Student: How can a nanobody grip a site that mixes small hydrophobic patches with exposed backbone and charges of both signs? The target is a polymerase/histidinol phosphatase N-terminal domain-containing protein from Elusimicrobiaceae.

Target: MPKVDLHTHSNFSDGTSTPEEVVLSALKTGITVYALTDHDTTDGVRRAAAVCKEHRILFTPGVEISTREHDHLHFTGYNLDLDNADFQAFLAQNRHNRQERIRQIIRQLQQAGVDITEQDVFSRAPNTVSRAHVADALKAKKIVSSRQEGFRKYLVPGQPGYVPSAGVTAIEAIQHIKRAGGIAVIAHPGIVAEHWNFPAWTEAGLDGVEVFYPAHTFTMRQDLLAIARKYGLLATAGSDYHGPQGGRNSTPGMQIPQSHYDKLLRKLFNR

Starting nanobody: EVQLVESGGGLVQAGGSLRLSCVASGITTSLDNMAWYRQPPGNERDWVATIDYRGPDYADSVKGRFTVSRDNAKNTLYLQMNSLEPEDTATYYCWDFILEIWGQGTLVTVSS

Backbone model:
């Protein structure tokens, strides 16, 4: 079965590896189709593209857009016009919204007696800042021993540093991807089933649904394939790989049936 | 602090059974997307089983021998392991896909 990965993260957002290292890790698993989808930024994309070209991997420019509806309600975009000024301004606005969320997290931690500053956190995030960078700052200050401990003690719902997701709406995310010439896809929908709104998302221009994802059981994948058929959506695949110490699967790549691979090639690459 | 705490590991003879528990403590919003992984000595973590609201899915190596279940009232995920083989020797971890946290693990040793 062919192997692809359209959902990966680098250190331009909350991954632990450079764009080049992520592509090289994916190559070791035998992928033939790749996208880098950092949170709310495309600044790593050209670096990933260069490695893919060198190794003859089919590459599409990608991004993952966060939304305010839920921490895990995300939309990926593919085939993006990276030079679209309105899209880049939109991403910058969403990164600003993230920065404000992170500042509020830091204030809440300080009010709870935690010795952490904005400088501790933002010095670690040269591009898109995230709760992972807060956790890494806590680790560097020896307040916690790992990124995971930072999340468990401080950063998940119910903990002192939790602030609800910020950003754009699902509809805004889809529309901005479409205006950038992109293909808009709902990421890992199985973990946000209570937020599904495929009629409204399709009306806004949704093109696809991520079906082949580590958290999706066989039955969930069948449900999502039925949705894909009902709304005429492309089924995509991605691992959500975040690097060796990223707290997820240790390797990138998703195996998919040949028929779905062929559809991906046609839609993403006109093949 | 939100924690996933595995228990129920131990030494068992081949052909035996064990039931592992993973208890979520603290404030958690998710037992809906959970998994069991195992790490054999000297090796990387291997996927064992996933459960979501549609039901479980299993690795081929454990199908028919292992069963995942949960008790939402107790915030507990279970792994019933039957017909254990020496190759099942590993530290077993639970994982929450929503919270993105691991438990600390429980060691299972299967003797021949």
């Amino acid at each position: 079965m062919p192997k692809v990965d359209l959902h990966t993260h680098s250190n331009f957002s909350d991954g632990t590896s450079t764009p080049e290292e992520v592509v090289l890790s994916a190559l070791k698993t035998g992928i033939t189709v790749y996208a880098l989808t950092d949170h709310d930024t495309t600044d790593g994309v050209r670096r990933a593209a260069a490695v893919c070209k060198e190794h003859r991997i089919l590459f599409t420019p990608g991004v993952e857009i966060s939304t305010r509806e839920h921490d895990h309600l995300h939309f990926t975009g593919y085939n993006l016009d990276l030079d679209n000024a309105d899209f880049q301004a939109f991403l910058a606005q969403n990164r600003h919204n993230r920065q404000e969320r992170i500042r509020q997290i830091i204030r809440q931690l300080q009010q709870a007696g935690v010795d952490i500053t904005e400088q501790d956190v933002f010095s670690r995030a040269p591009n898109t800042v995230s709760r992972a960078h807060v956790a890494d700052a806590l680790k560097a200050k020896k307040i916690v021993s790992s990124r995971q401990e930072g999340f468990r003690k401080y950063l998940v719902p119910g903990q002192p540093g939790y602030v609800p997701s910020a950003g754009v709406t699902a509809i805004e995310a889809i529309q901005h991807i479409k205006r950038a010439g992109g293909i808009a896809v709902i990421a890992h929908p199985g973990i946000v089933a209570e937020h599904w709104n495929f009629p409204a998302w399709t009306e806004a221009g949704l093109d696809g649904v991520e079906v082949f994802y580590p958290a999706h059981t066989f039955t969930m994948r069948q449900d999502l394939l039925a949705i894909a058929r009902k709304y005429g959506l492309l089924a995509t695949a991605g691992s959500d790989y975040h690097g060796p110490q990223g707290g997820r699967n240790s390797t990138p790549g998703m195996q998919i049936p040949q028929s779905h691979y062929d559809k991906l090639l046609r839609k993403l690459f006109n093949r | 602090e939100v924690q996933l705490v595995e228990s129920g590991g131990g030494l068992v003879q081949a052909g035996g059974s064990l039931r592992l528990s993973c208890v979520a403590s603290g404030i958690t919003t998710s037992l809906d997307n959970m998994a069991w992984y195992r790490q054999p000595p000297g090796n990387e973590r291997d996927w064992v089983a996933t459960i979501d609201y549609r039901g479980p899915d299993y690795a081929d190596s454990v199908k028919g021998r292992f069963t995942v279940s949960r008790d939402n009232a107790k915030n507990t995920l279970y792994l019933q392991m039957n017909s254990l083989e020496p190759e099942d020797t590993a530290t077993y971890y639970c994982w929450d896909f929503i919270l993105e946290i691991w438990g600390q693990g429980t060691l299972v040793t299967v003797s021949s």

Tutor: It must fit each patch while finding partners for the polar groups it buries. All structures and outcomes here are computed, with no experiment behind them. Numbering runs sequentially along each chain, without an antibody scheme. Mutations are always in the binder, and the parent is the best design so far.

Student: Take T50V+L99R. Thr50 lies against the target's Ala215 and Thr217, and Leu99 against its Val156.

Tutor: Predicted affinity falls sharply, and no reliable pose emerges. Arginine may suit the hydrophobic Val156 poorly, though either mutation could be responsible.

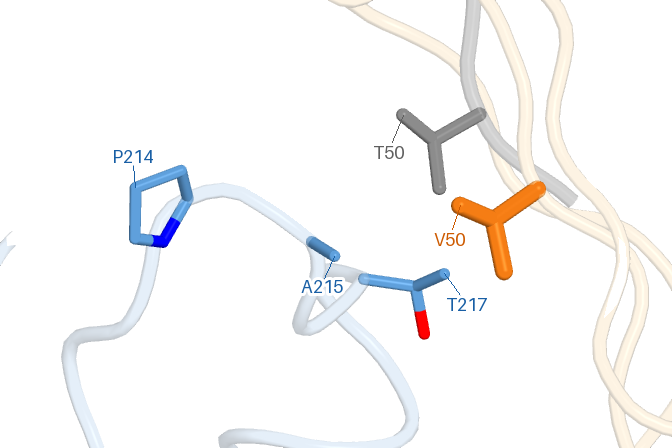
T50V beside target Pro214, Ala215 and Thr217, with the old side chain gray, the new one orange and target residues blue. In every panel, a dashed line is a polar contact in that particular model; a bond that most other predictions lack is treated as absent in the text.

Student: And L31I+F97W? Leu31 has no lasting contact, while Phe97 in CDR3 rests on target Pro214 and Ala215.

Tutor: This is a better predicted binder and becomes the parent. Trp97 keeps both partners, perhaps covering them more fully with its larger ring. Ile31 still makes no steady contact, but could help indirectly.

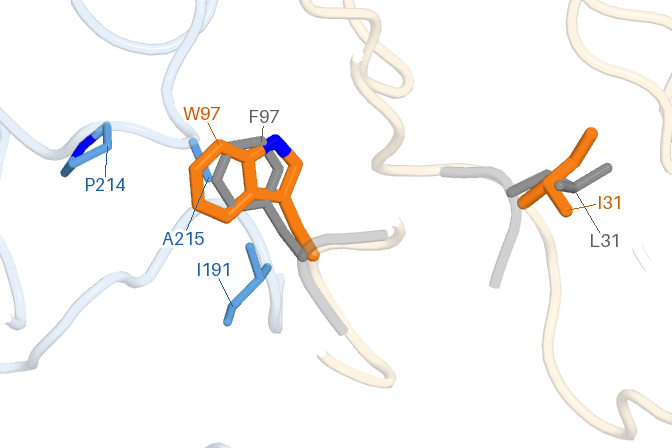
F97W and L31I with target Ile191, Pro214 and Ala215.

Student: In CDR1, Thr28 hydrogen-bonds to the target's Pro157 backbone and Asn33 touches its Ile191. What about T28N+N33A?

Tutor: It comes out far behind in the prediction. Neither new residue holds a contact, and binder Asp52 loses its bond to the target's Thr217 backbone. Alanine is probably too short to reach Ile191.

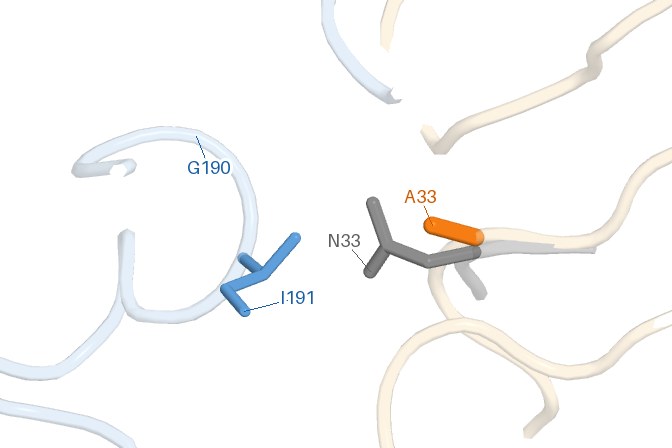
N33A near target Gly190 and Ile191.

Student: T28Q+D57M+W95Y changes Thr28 too. Asp57 touches target Thr217 and bonds to the Phe218 backbone, while Trp95 leans on target Arg248.

Tutor: The variant is expected to be a much weaker binder, with no dependable pose. Methionine cannot replace aspartate as a strong hydrogen-bond acceptor, which may be part of the cost.

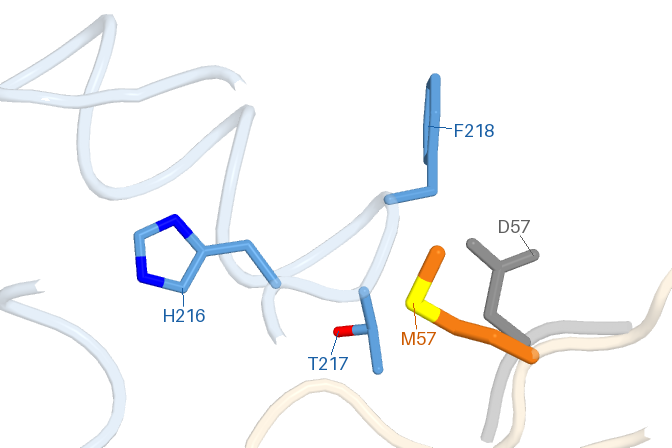
D57M laid onto the parent's pose, with target His216, Thr217 and Phe218.

Student: D57E+L99I keeps the acid beside target Phe218 and a hydrophobe beside target Val156. How does it fare?

Tutor: It is predicted to impair binding severely, leaving the pose uncertain. Both swaps preserve chemistry, so length or branching presumably matters at one or both positions.

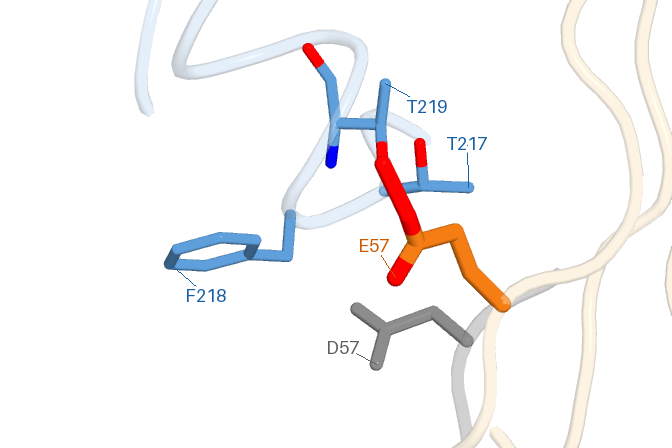
D57E near target Thr217, Phe218 and Thr219.

Student: What of T50I+R54N in CDR2? Thr50 touches target Ala215. Arg54 lies along target Thr219 and Met220 and forms a salt bridge with Asp223.

Tutor: That is a far poorer predicted binder, again without a trustworthy pose. Losing the charge pair could hurt, as could extra bulk at position 50.

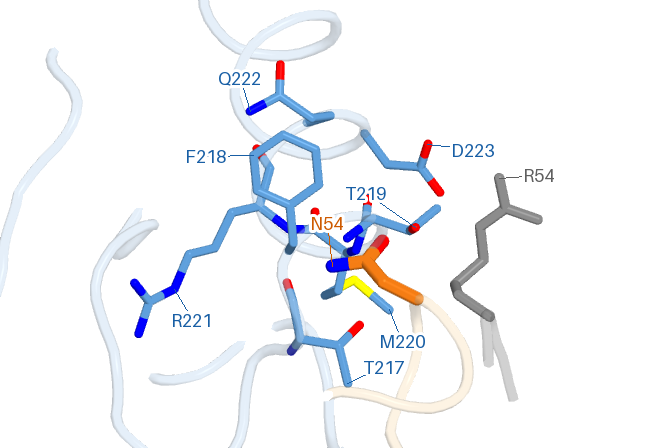
R54N laid onto the parent's pose, with target Thr219, Met220 and Asp223.

Student: Consider N33V+P56T+E100K. Asn33 meets target Ile191, and Pro56 grazes Thr217. Glu100 touches target His72, bonds through backbone to Gln148 and forms a salt bridge with Arg248.

Tutor: Predicted affinity rises, making this the parent. Val33 sits on Ile191, plausibly a better hydrophobic match, and Thr56 remains peripheral. Lys100 keeps the His72 and Gln148 contacts but gives up the salt bridge. Binder Tyr53 and Trp97 also reach target Gly190 and Tyr213, respectively. No single mutation can take the credit.

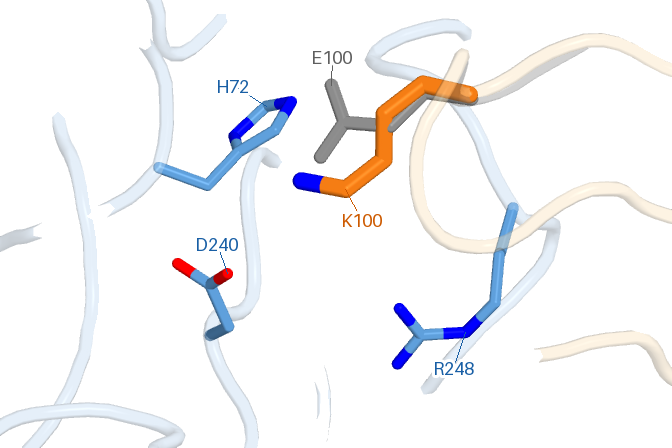
E100K with target His72, Asp240 and Arg248.

Student: How about R54N+D57S, at the residues holding target Asp223 and the Phe218 backbone?

Tutor: The prediction puts it far behind. Ser57 keeps the backbone bond, and Asn54 hydrogen-bonds to Asp223, but neutral groups may hold less firmly than charged ones. Binder Trp97 and Trp102 also slip off target Arg248.

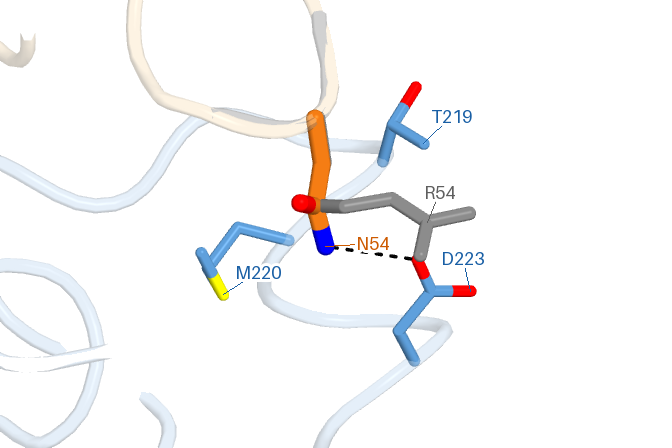
R54N beside target Thr219, Met220 and Asp223.

Student: Tyr53 covers target Gly190, Ala193 and Met220, while Gly55 just brushes Thr217. What does Y53W+G55K do?

Tutor: Predicted affinity drops steeply, and no convincing pose remains. Tryptophan may crowd this spot, or the loop may need glycine's flexibility.

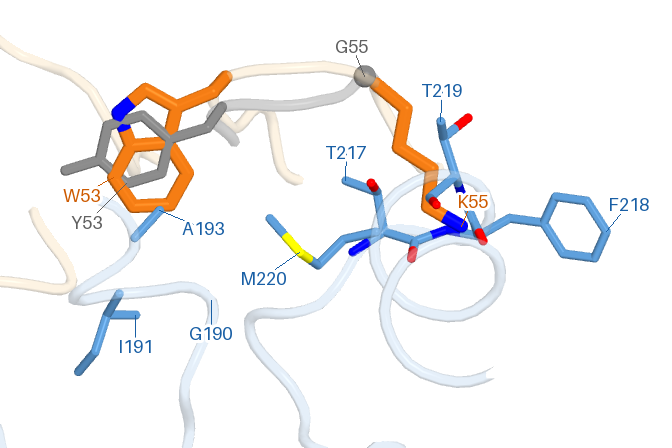
Y53W and G55K laid onto the parent's pose, with target Gly190, Ala193, Thr217 and Met220.

Student: And T56S+L99T? Thr56 skims target Thr217, and Leu99 presses on Val156.

Tutor: It is a poorer predicted binder. Ser56 stays marginal, while Thr99 hardly reaches Val156, and binder Lys100 loses its contacts with target His72 and Gln148. Leucine's hydrophobic reach may help seat CDR3.

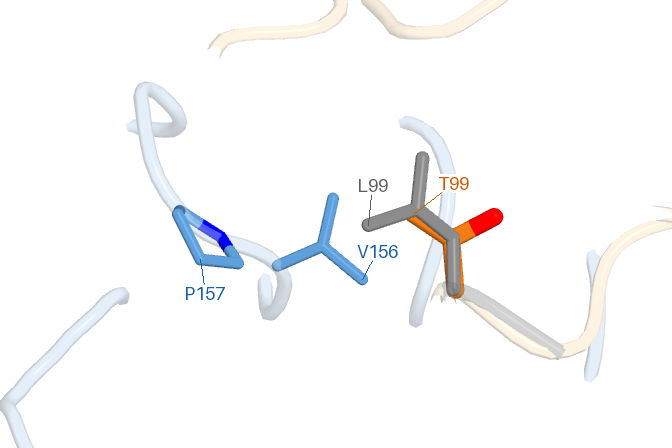
L99T near target Val156 and Pro157.

Student: Now D32Q+Y53T. Asp32 sits near the target's like-charged Glu194, and Tyr53 still covers Gly190, Ala193 and Met220.

Tutor: The pair is predicted to improve binding and is carried forward. Gln32 scarcely touches Glu194, and Thr53 only grazes the tyrosine's partners. Relief of repulsion may explain the gain, and the ring appears dispensable. Meanwhile, binder Lys100 leaves target His72 to lie against Arg248.

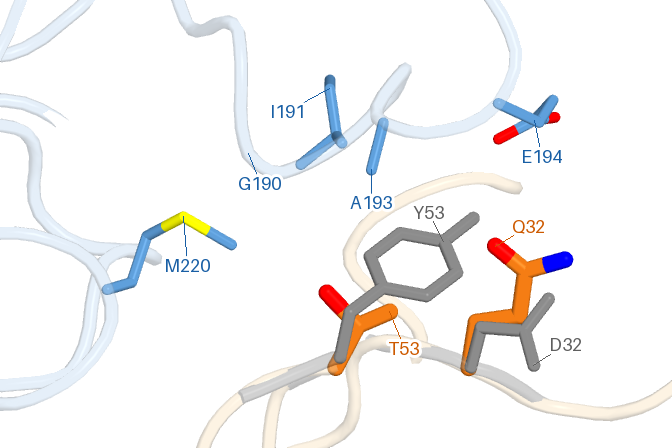
Y53T and D32Q with target Gly190, Ala193, Glu194 and Met220.

Student: So Lys100 faces a positive charge, while Arg54 pairs with target Asp223. What happens with R54N+K100Q?

Tutor: It is expected to be a weaker binder. Gln100 touches Arg248 without repulsion, but Asn54 offers Asp223 only a hydrogen bond, and binder Trp102 loses its bonds to target Gln148 and Gly247. Those losses may outweigh the relief.

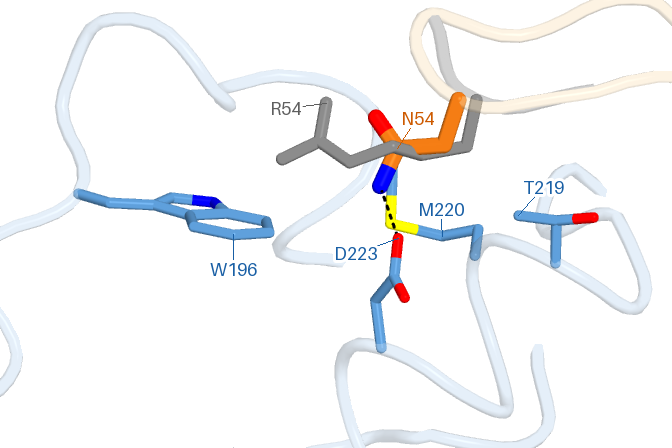
R54N with target Trp196, Thr219, Met220 and Asp223.

Student: Take T50Y+D52H. Both original residues touch target Thr217, and Asp52 bonds to its side chain and backbone while contacting Met220.

Tutor: Predicted affinity falls a long way, with no settled pose. Two rings probably fit badly where short polar groups sat.

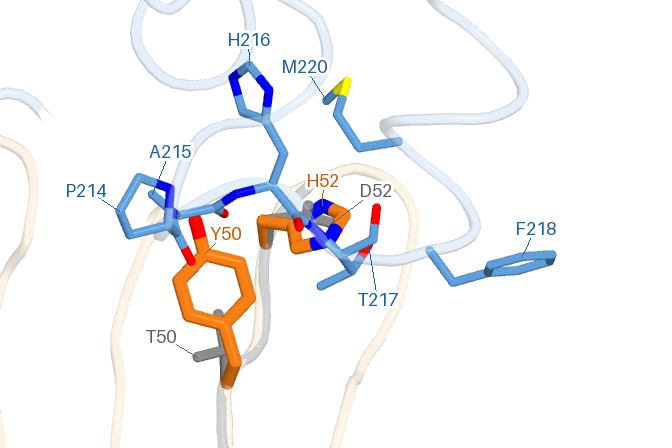
D52H and T50Y laid onto the parent's pose, with target Ala215, Thr217 and Met220.

Student: What about V33T+G55N+T56D? Val33 rests on target Ile191, Gly55 brushes Thr217 and Thr219, and Thr56 brushes Thr217.

Tutor: This is a much poorer predicted binder. Thr33 retains Ile191, Asp56 stays peripheral and Asn55 gains a hydrogen bond to Thr219, though binder Arg54 packs less closely against target Asp223. The contacts don't readily explain so large a loss.

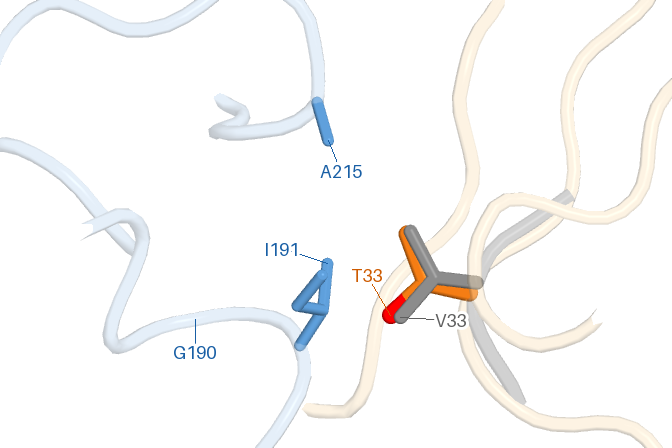
V33T near target Gly190, Ile191 and Ala215.

Student: And D52E+R54V+I98T? Asp52 holds target Thr217, Arg54 pairs with Asp223, and Ile98 makes a backbone bond with His72.

Tutor: It comes out far behind in the prediction and yields no credible pose. Glutamate may overshoot Thr217, and valine cannot form a salt bridge.

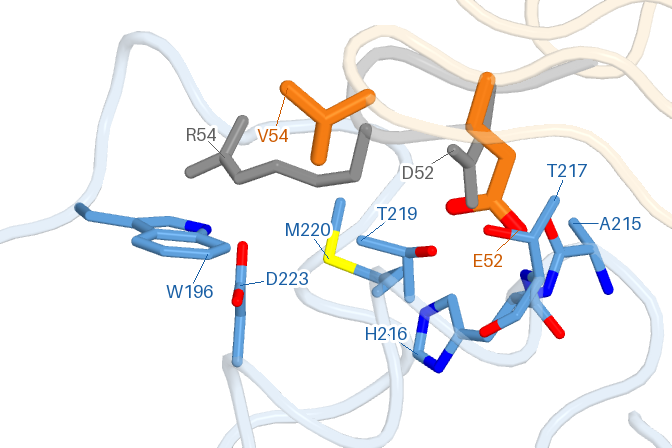
R54V and D52E laid onto the parent's pose, with target Thr217, Thr219, Met220 and Asp223.

Student: Which design is best overall?

Tutor: The one combining L31I+F97W, N33V+P56T+E100K and D32Q+Y53T. It is expected to be a far stronger binder than the start, and its modelled interface is confident.

Final nanobody: EVQLVESGGGLVQAGGSLRLSCVASGITTSIQVMAWYRQPPGNERDWVATIDTRGTDYADSVKGRFTVSRDNAKNTLYLQMNSLEPEDTATYYCWDWILKIWGQGTLVTVSS

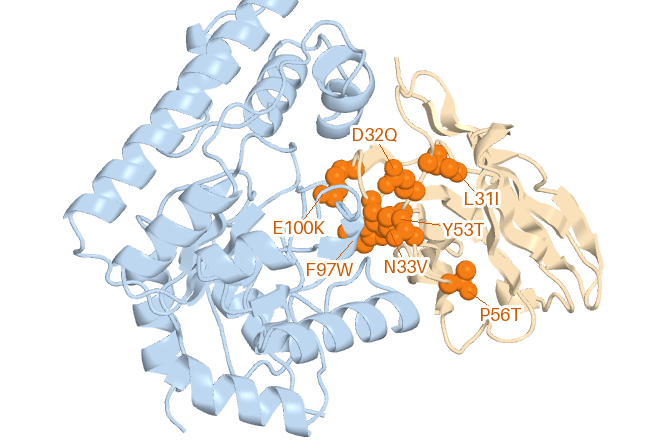
The final complex, with the target pale blue, the binder pale orange and side chains differing from the start as orange spheres.

Student: What does this target want from a binder?

Tutor: Mutations came in groups, so individual preferences are inferences. In CDR2, the predictions favor a small Thr50, short acids at 52 and 57 for target Thr217 and the Phe218 backbone, and Arg54 for target Asp223. They favor hydrophobic side chains on the target's nonpolar patches: Val33 on Ile191, Trp97 on Pro214 and Ala215, and Leu99 on Val156.

The binder's Glu1 and Val2 hold target Arg152, its Trp102 holds Gln148, and its Ile98 bonds to His72, though these roles are largely unprobed. A salt bridge from position 100 seems optional.

The predictions argue against an acid near target Glu194, added bulk at binder positions 50, 52, 53 and 55, and replacing Arg54, Asp57 or Leu99, even with close chemical relatives.